# Nanobody replacements against DinB

The target is the damage-inducible protein DinB from Salisediminibacterium: MYRRINDFRLDWLASVNKAEQVIDTITDETMDQAMEAGHNTLGSLAWHLTQSAFGIGRMLEVPVKPPAAEEQPKTAEELLAHYHNTAESLELGILQHVKDDMLEDRVHFAGEEMAKGQLLRMIIDHQTHHIGQMTVLLRQAGLKVPGIMGPTKEDIEAKRAQSH

The starting nanobody, numbered sequentially along its chain, is: QVQLVETGGGLVQAGGSLRLSCAASGNILDIFVMGWFRQAPGKQRELVAAIISFGPANYADSVKGRFTISRDNTKGSVYLQMNSLKPEDTAVYYCAALLWLSRSGEFDYWGRGTQVTVSS

In silico complex, binder last:
Amino acid sequence: MYRRINDFRLDWLASVNKAEQVIDTITDETMDQAMEAGHNTLGSLAWHLTQSAFGIGRMLEVPVKPPAAEEQPKTAEELLAHYHNTAESLELGILQHVKDDMLEDRVHFAGEEMAKGQLLRMIIDHQTHHIGQMTVLLRQAGLKVPGIMGPTKEDIEAKRAQSH
Amino acid sequence: QVQLVETGGGLVQAGGSLRLSCAASGNILDIFVMGWFRQAPGKQRELVAAIISFGPANYADSVKGRFTISRDNTKGSVYLQMNSLKPEDTAVYYCAALLWLSRSGEFDYWGRGTQVTVSS
Repeated sequence: MYRRINDFRLDWLASVNKAEQVIDTITDETMDQAMEAGHNTLGSLAWHLTQSAFGIGRMLEVPVKPPAAEEQPKTAEELLAHYHNTAESLELGILQHVKDDMLEDRVHFAGEEMAKGQLLRMIIDHQTHHIGQMTVLLRQAGLKVPGIMGPTKEDIEAKRAQSH
Repeated sequence: QVQLVETGGGLVQAGGSLRLSCAASGNILDIFVMGWFRQAPGKQRELVAAIISFGPANYADSVKGRFTISRDNTKGSVYLQMNSLKPEDTAVYYCAALLWLSRSGEFDYWGRGTQVTVSS
């Protein structure tokens, strides 16, 4: 549970940067990459991060701009743009409307009663989980995986080549 | 779009058990909350249990300790295990889904319902 909004803001900025790095590697040709047919795709997971950023903002009762699209965007460029815009809108809404003394305030949503600080913790964990799923799918698609939590095999190999 | 299909209803004696299942199809990743509602004849539809995609479950006071909701996010399924059933649990049970992009905060999709009848 967050008890200081600035702690959330720093984690959110880091989490968004990681999400954007991963989404930016998706191409139009690789959007449908899944583990198997009928499973979540790179495109559907990227779109889901956008949807959940909006949904959390609505639960927090902050003004967040809904994504302009009602369905998954058809291009990789649009996937990234929608995520960027929605994630930025959520950050701004939180900074303008949520103070430290409100983080223990509870919201009621679909039969749930949760503290605002719990919701903020949940969106960080939720993004981390799906970013992890996407890095695996990027590998399966043959794409370069960004170093989200540390150097990749490619990063280590590049360092070794420079040490020659 | 999401479609919801309930199964597992039926007739059971008081003190017995039933397990309701709800299969979701379509854009399952769009679903934030899944829940069970019930409606007895002449009464308003009421929430029985709800579960968030990555979070806790919530229950109506009348079913706490007797009913358990669970969710399989991989299959897009939600379940309601109903134990120690009472005649007052007799109702049509509906599966419902709330989307991440829902603006109203009200459930967006509903199943057709399944009848549960508890004989005394």

All structures and binding effects here are computed estimates that no experiment has tested.

## CDR1 and CDR2 contacts

Q: Binder Leu29 in CDR1 rests against target Asn40, Ser44, Leu45 and His48, with a backbone hydrogen bond to His48. Asn58 in CDR2 touches target Gly111 and Glu112 and hydrogen-bonds to the Gly111 backbone. What do Leu29Ala and Asn58Pro together do to the interaction?

A: They are predicted to loosen it, so the starting design remains the template, the best design so far. The variant cannot be placed reliably on the target. Alanine probably gives up packing and proline cannot donate a hydrogen bond, but their effects are not separated.

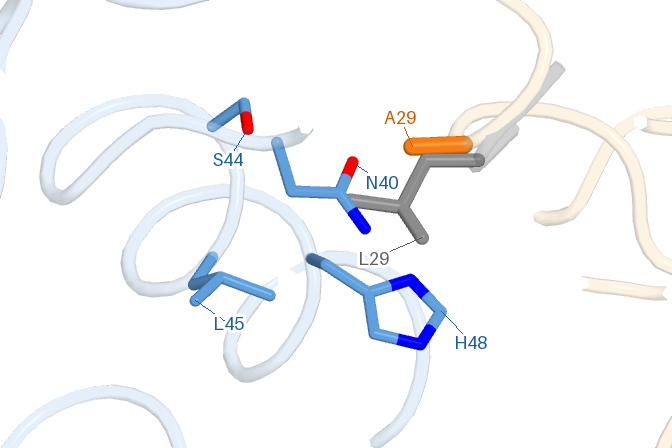
Leu29Ala near target Asn40, Ser44, Leu45 and His48, with the old side chain gray, the new one orange and target residues blue. Only one of the repeated predictions is pictured each time, with dashes for its possible hydrogen bonds; a bond that most other predictions lack is treated as absent in the text.

## CDR3 and neighboring contacts

Q: In binder CDR3, Trp100 lies against target His48, Gln51, Ser52 and Ile56, and Leu101 against Gln51, Phe54 and Pro67. Is the nanobody a worse binder than the template after Trp100Asn and Leu101Val?

A: Yes, it is predicted to bind far worse, and its position on the target becomes uncertain. Asparagine cannot cover the stretch of helix that the broad tryptophan ring does, a plausible cause, although valine may contribute.

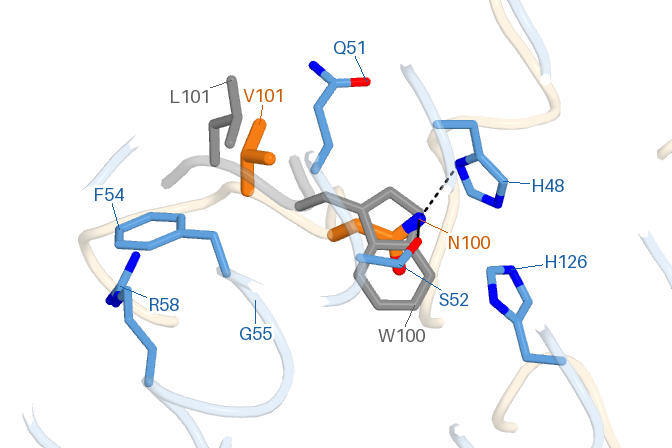
Trp100Asn and Leu101Val near target His48, Gln51, Ser52 and Phe54.

Q: Binder Phe107 in CDR3 has no consistent target contact. How does the Phe107Leu variant fare against the template?

A: It fares about equally in the prediction and is not kept. Leucine reaches target Ala110, and other contacts around Ala110 and Gly111 rearrange, apparently without net benefit.

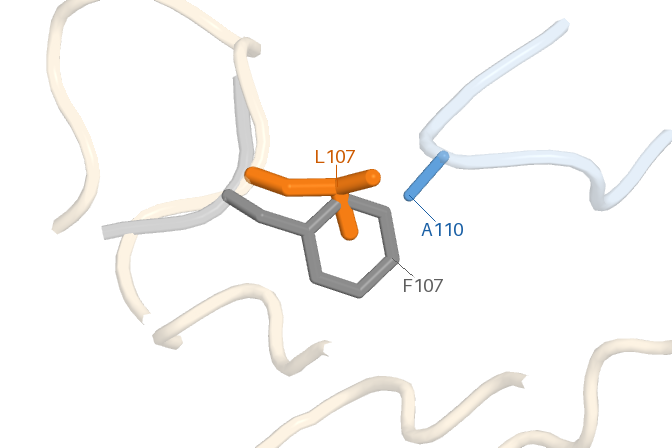
Phe107Leu beside target Ala110.

Q: Binder Pro56 in CDR2 touches target Glu112, while Leu101 meets Gln51, Phe54 and Pro67. Is a variant with Pro56Arg and Leu101Asn worth pursuing for binding?

A: No, it is predicted to bind worse. Arg56 lands near target Arg106, and Asn101 retains only the Phe54 contact. Repulsion between the arginines is a reasonable suspect, but neither replacement is tested alone.

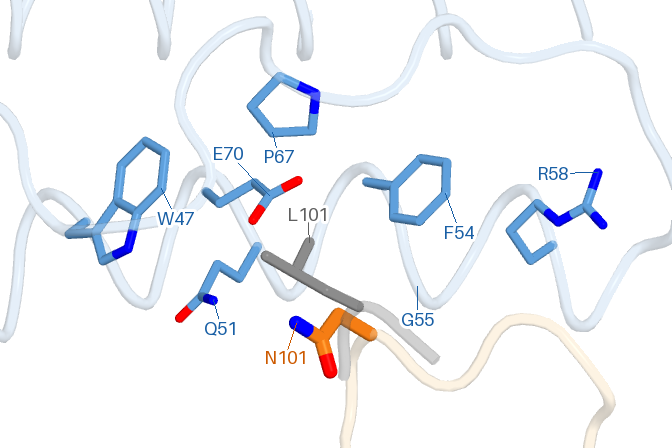
Leu101Asn near target Gln51, Phe54 and Pro67.

## Around target Phe109 and Glu112

Q: Binder Val33 in CDR1 sits against target Phe109 and Ala110. If the binder carried Val33Leu, would binding get stronger?

A: No, predicted binding stays about the same, and valine is retained. Leucine touches the same two residues while binder Leu98 loses contact with Phe109, so the extra bulk seems only to redistribute the packing.

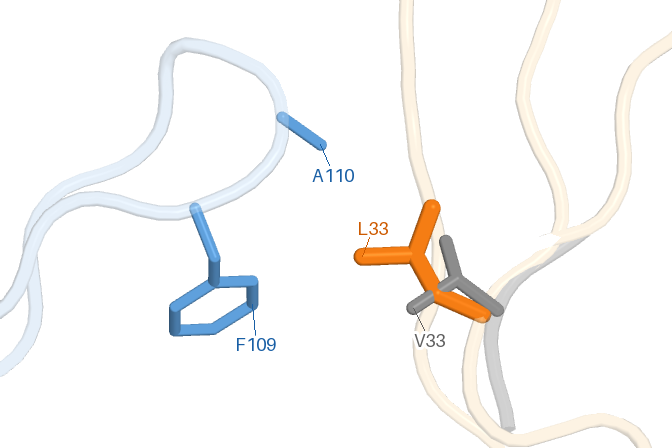
Val33Leu beside target Phe109 and Ala110.

Q: Binder Leu98 in CDR3 also leans on target Phe109. Would Leu98Pro count as an affinity-maturing change?

A: No, it sharply erodes predicted affinity, and no dependable bound arrangement emerges. Proline shortens the hydrophobic side chain, removes a backbone NH and restricts the backbone, which may distort the base of CDR3.

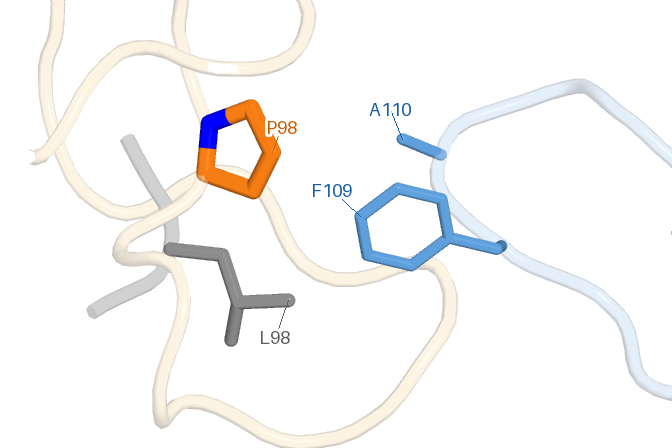
Leu98Pro near target Phe109 and Ala110.

Q: Binder Ala57 in CDR2 only grazes target Glu112. What does Ala57Thr do to the interaction?

A: Nothing notable; the modeled interaction holds and the template is unchanged. Threonine makes equally little contact, suggesting a peripheral position.

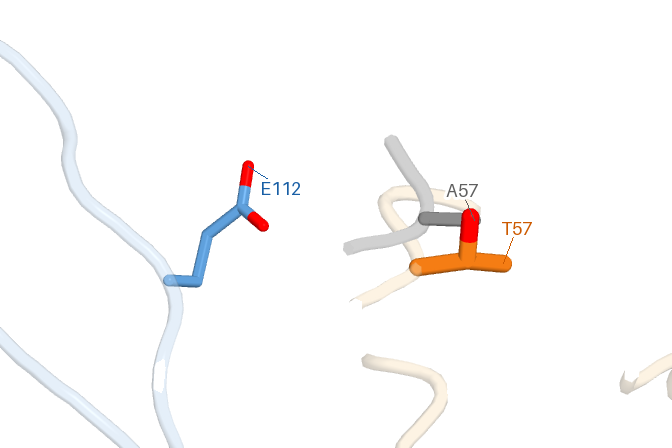
Ala57Thr near target Glu112.

## The target helix bearing Gln51 and Arg58

Q: Binder Gly105 in CDR3 makes no lasting contact with the target. Is the nanobody a worse binder after Gly105Asn?

A: No, it is predicted to bind better, and this variant becomes the template. Asn105 hydrogen-bonds to target Arg58, nestles against Met59 and Phe109, and forms a backbone-to-backbone hydrogen bond with Ala110. A compact, neutral amide appears well suited to bridging the helix and the neighboring strand and loop.

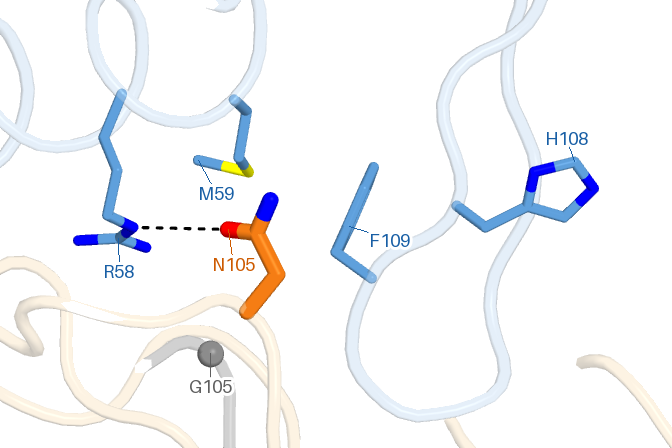
Gly105Asn among target Arg58, Met59, His108 and Phe109.

Q: In this template, binder Leu101 touches target Gln51, Phe54, Pro67 and Glu70. How does the Leu101Ser variant fare by comparison?

A: It fares better in the prediction and becomes the template, with Asn105 retained. Serine touches only Gln51, while binder Asn105 gains a hydrogen bond to the target's Arg58 backbone. A smaller side chain may let CDR3 settle more favorably, even though Asp30 in CDR1 loses its hydrogen bond to Gln51.

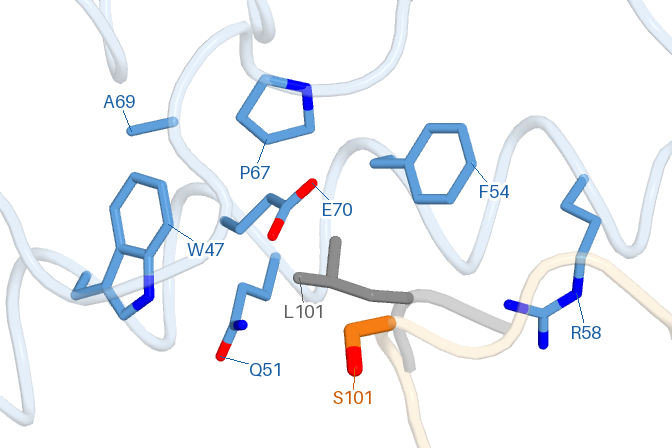
Leu101Ser near target Gln51, Phe54, Pro67 and Glu70.

Q: Binder Asp30 now just brushes target Gln51. Is the Asp30Thr variant worth pursuing for binding?

A: No, it is predicted to bind worse. Threonine also hardly meets Gln51, so the local contacts do not explain the result. The effect may be indirect: binder Trp100 loses its contacts with target Arg58 and Met59, and Leu98 leaves Phe109.

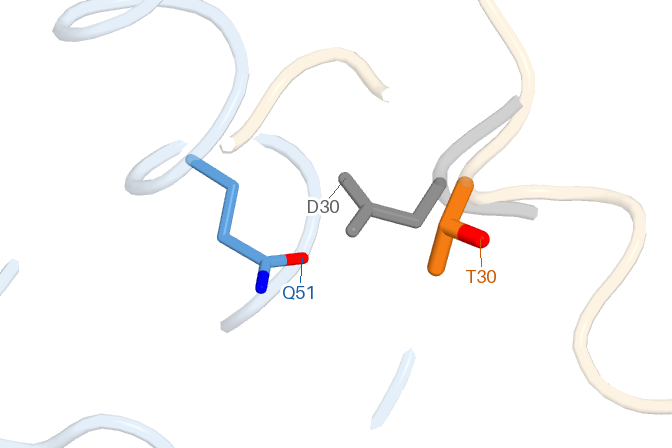
Asp30Thr near target Gln51.

Q: Binder Asn58 hydrogen-bonds to the target's Gly111 backbone, and binder Asn105 engages target Arg58, Met59, Phe109 and Ala110. Would Asn58Ile with Asn105Asp strengthen binding?

A: No, it is expected to weaken greatly. Ile58 touches target Ala110 and Glu113 but lacks the hydrogen bond. Asp105 forms a salt bridge with target Arg58 and gives up the other contacts. One charge pair seems a poor exchange for that network, though either replacement could drive the decline.

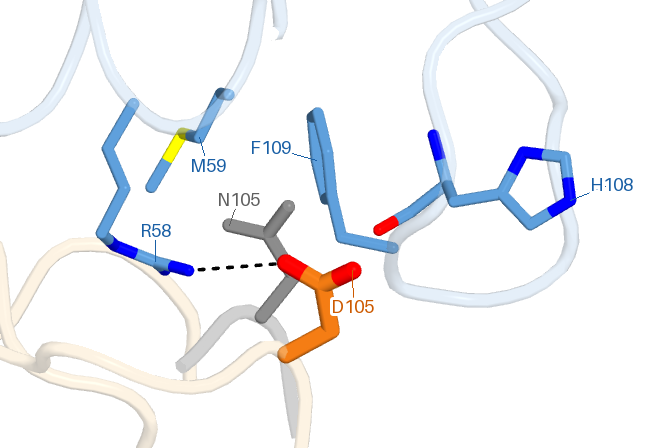
Asn105Asp among target Arg58, Met59, His108 and Phe109.

## CDR2 and the tip of CDR3

Q: Binder Ser53 in CDR2 has no persistent target contact. Would Ser53Asp be an affinity-maturing change?

A: No, predicted affinity stays flat, and serine is retained. Aspartate only skims target His126, probably too lightly to matter.

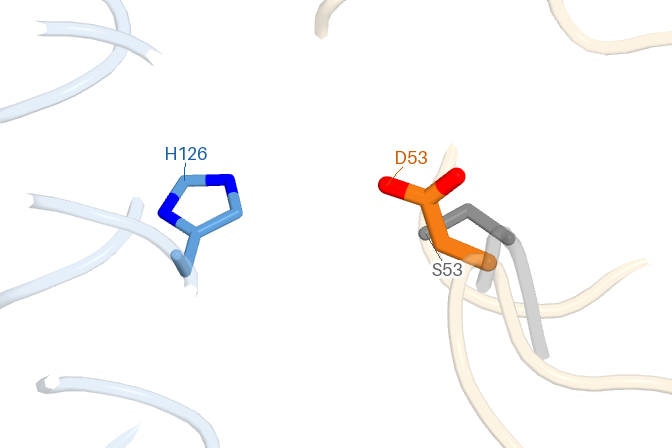
Ser53Asp near target His126.

Q: Binder Ala50 in CDR2 touches target Glu112, and Ser101 touches Gln51. What do Ala50Ser and Ser101Ala do to the interaction?

A: The predicted interaction holds, and neither is adopted. Ser50 and binder Asn58 hydrogen-bond to Glu112, but Asn58 releases the Gly111 backbone, which may offset the gain. Ala101 still meets Gln51, hinting that small size matters more there than a hydroxyl.

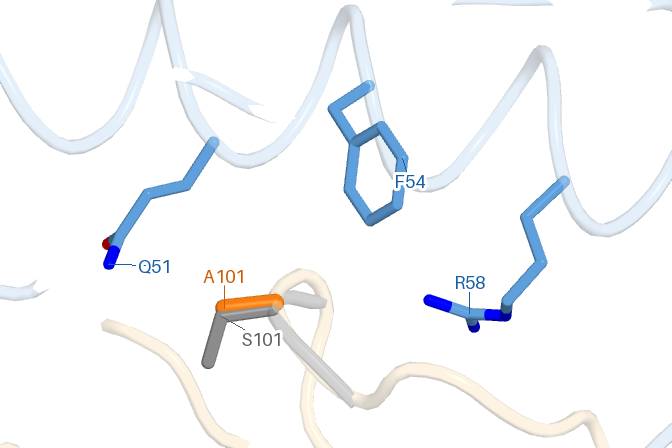
Ser101Ala near target Gln51, Phe54 and Arg58.

## Around target Met59 and Ala110

Q: Binder Phe32 in CDR1 contacts target Met59, Phe109 and Met122, and Phe107 now rests on Ala110. Is the nanobody a worse binder after Phe32Asn and Phe107Ser?

A: No, it is predicted to bind better, and both replacements enter the template. Asn32 keeps only the Met59 contact, and Ser107 scarcely reaches Ala110. Meanwhile binder Val33 and Ala50 gain contacts with target Glu112 and Gly111, respectively, and Ile52 adds a backbone hydrogen bond to Glu112. Removing two rings may let this region fit more closely, but neither replacement can be credited alone.

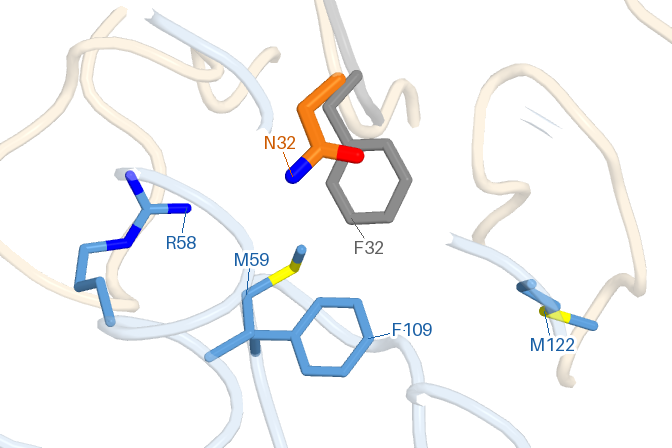
Phe32Asn near target Met59, Phe109 and Met122.

Q: Binder Asn105 hydrogen-bonds to target Arg58 and Ala110 and lies against Arg58 and Phe109. How does the Asn105Trp variant fare against the template?

A: It fares far worse in the prediction and is discarded. Tryptophan presses against Arg58, Met59 and Phe109 but makes none of those hydrogen bonds. Bulk apparently cannot substitute for well-placed polar groups here.

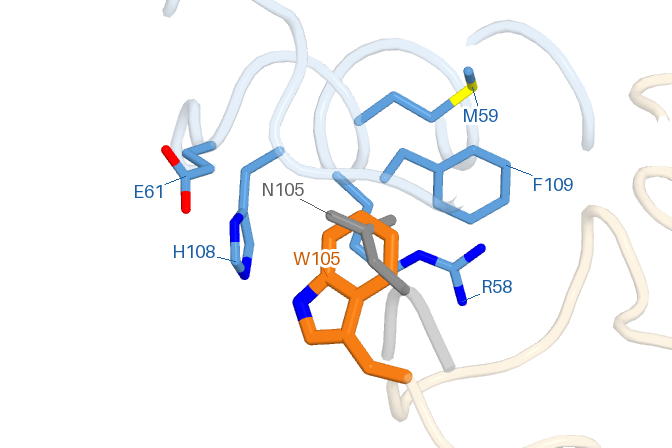
Asn105Trp among target Arg58, Met59, His108 and Phe109.

## What DinB wants from a binder

The best design carries Phe32Asn, Leu101Ser, Gly105Asn and Phe107Ser. It is predicted to bind far better than the start, with a confidently modeled interface.

Its sequence is: QVQLVETGGGLVQAGGSLRLSCAASGNILDINVMGWFRQAPGKQRELVAAIISFGPANYADSVKGRFTISRDNTKGSVYLQMNSLKPEDTAVYYCAALLWSSRSNESDYWGRGTQVTVSS

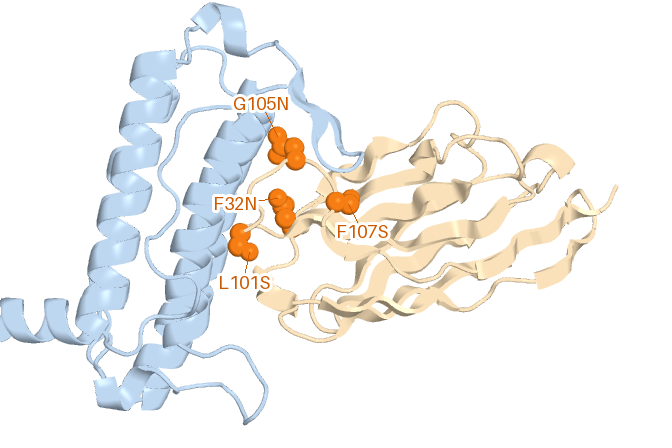
The whole final complex, with the target pale blue, the binder pale orange and side chains that differ from the start as orange spheres.

The predictions favor a CDR3 that follows the helix bearing target Arg58, which hydrogen-bonds to the backbone of binder Leu99, Trp100, Ser102 and Ser104. They favor a broad aromatic ring at 100, a small side chain at 101 and asparagine at 105, linking Arg58 to Ala110.

Elsewhere, the favored design holds binder Leu29 against target His48 and its neighbors, and aliphatic Val33, Ile52 and Leu98 around Phe109. Binder Phe54 covers Met122 and His126, and Asn58 bonds to the Gly111 backbone. Smaller polar residues at 32 and 107 are favored as a pair, while the replacements tried at 53 and 57 make little difference.

The predictions argue against proline at 98, tryptophan at 105 and threonine at 30. With less certainty, because these come in pairs, they also discourage shrinking Leu29 or Trp100, replacing Asn58, placing aspartate at 105, and putting arginine at 56 near target Arg106.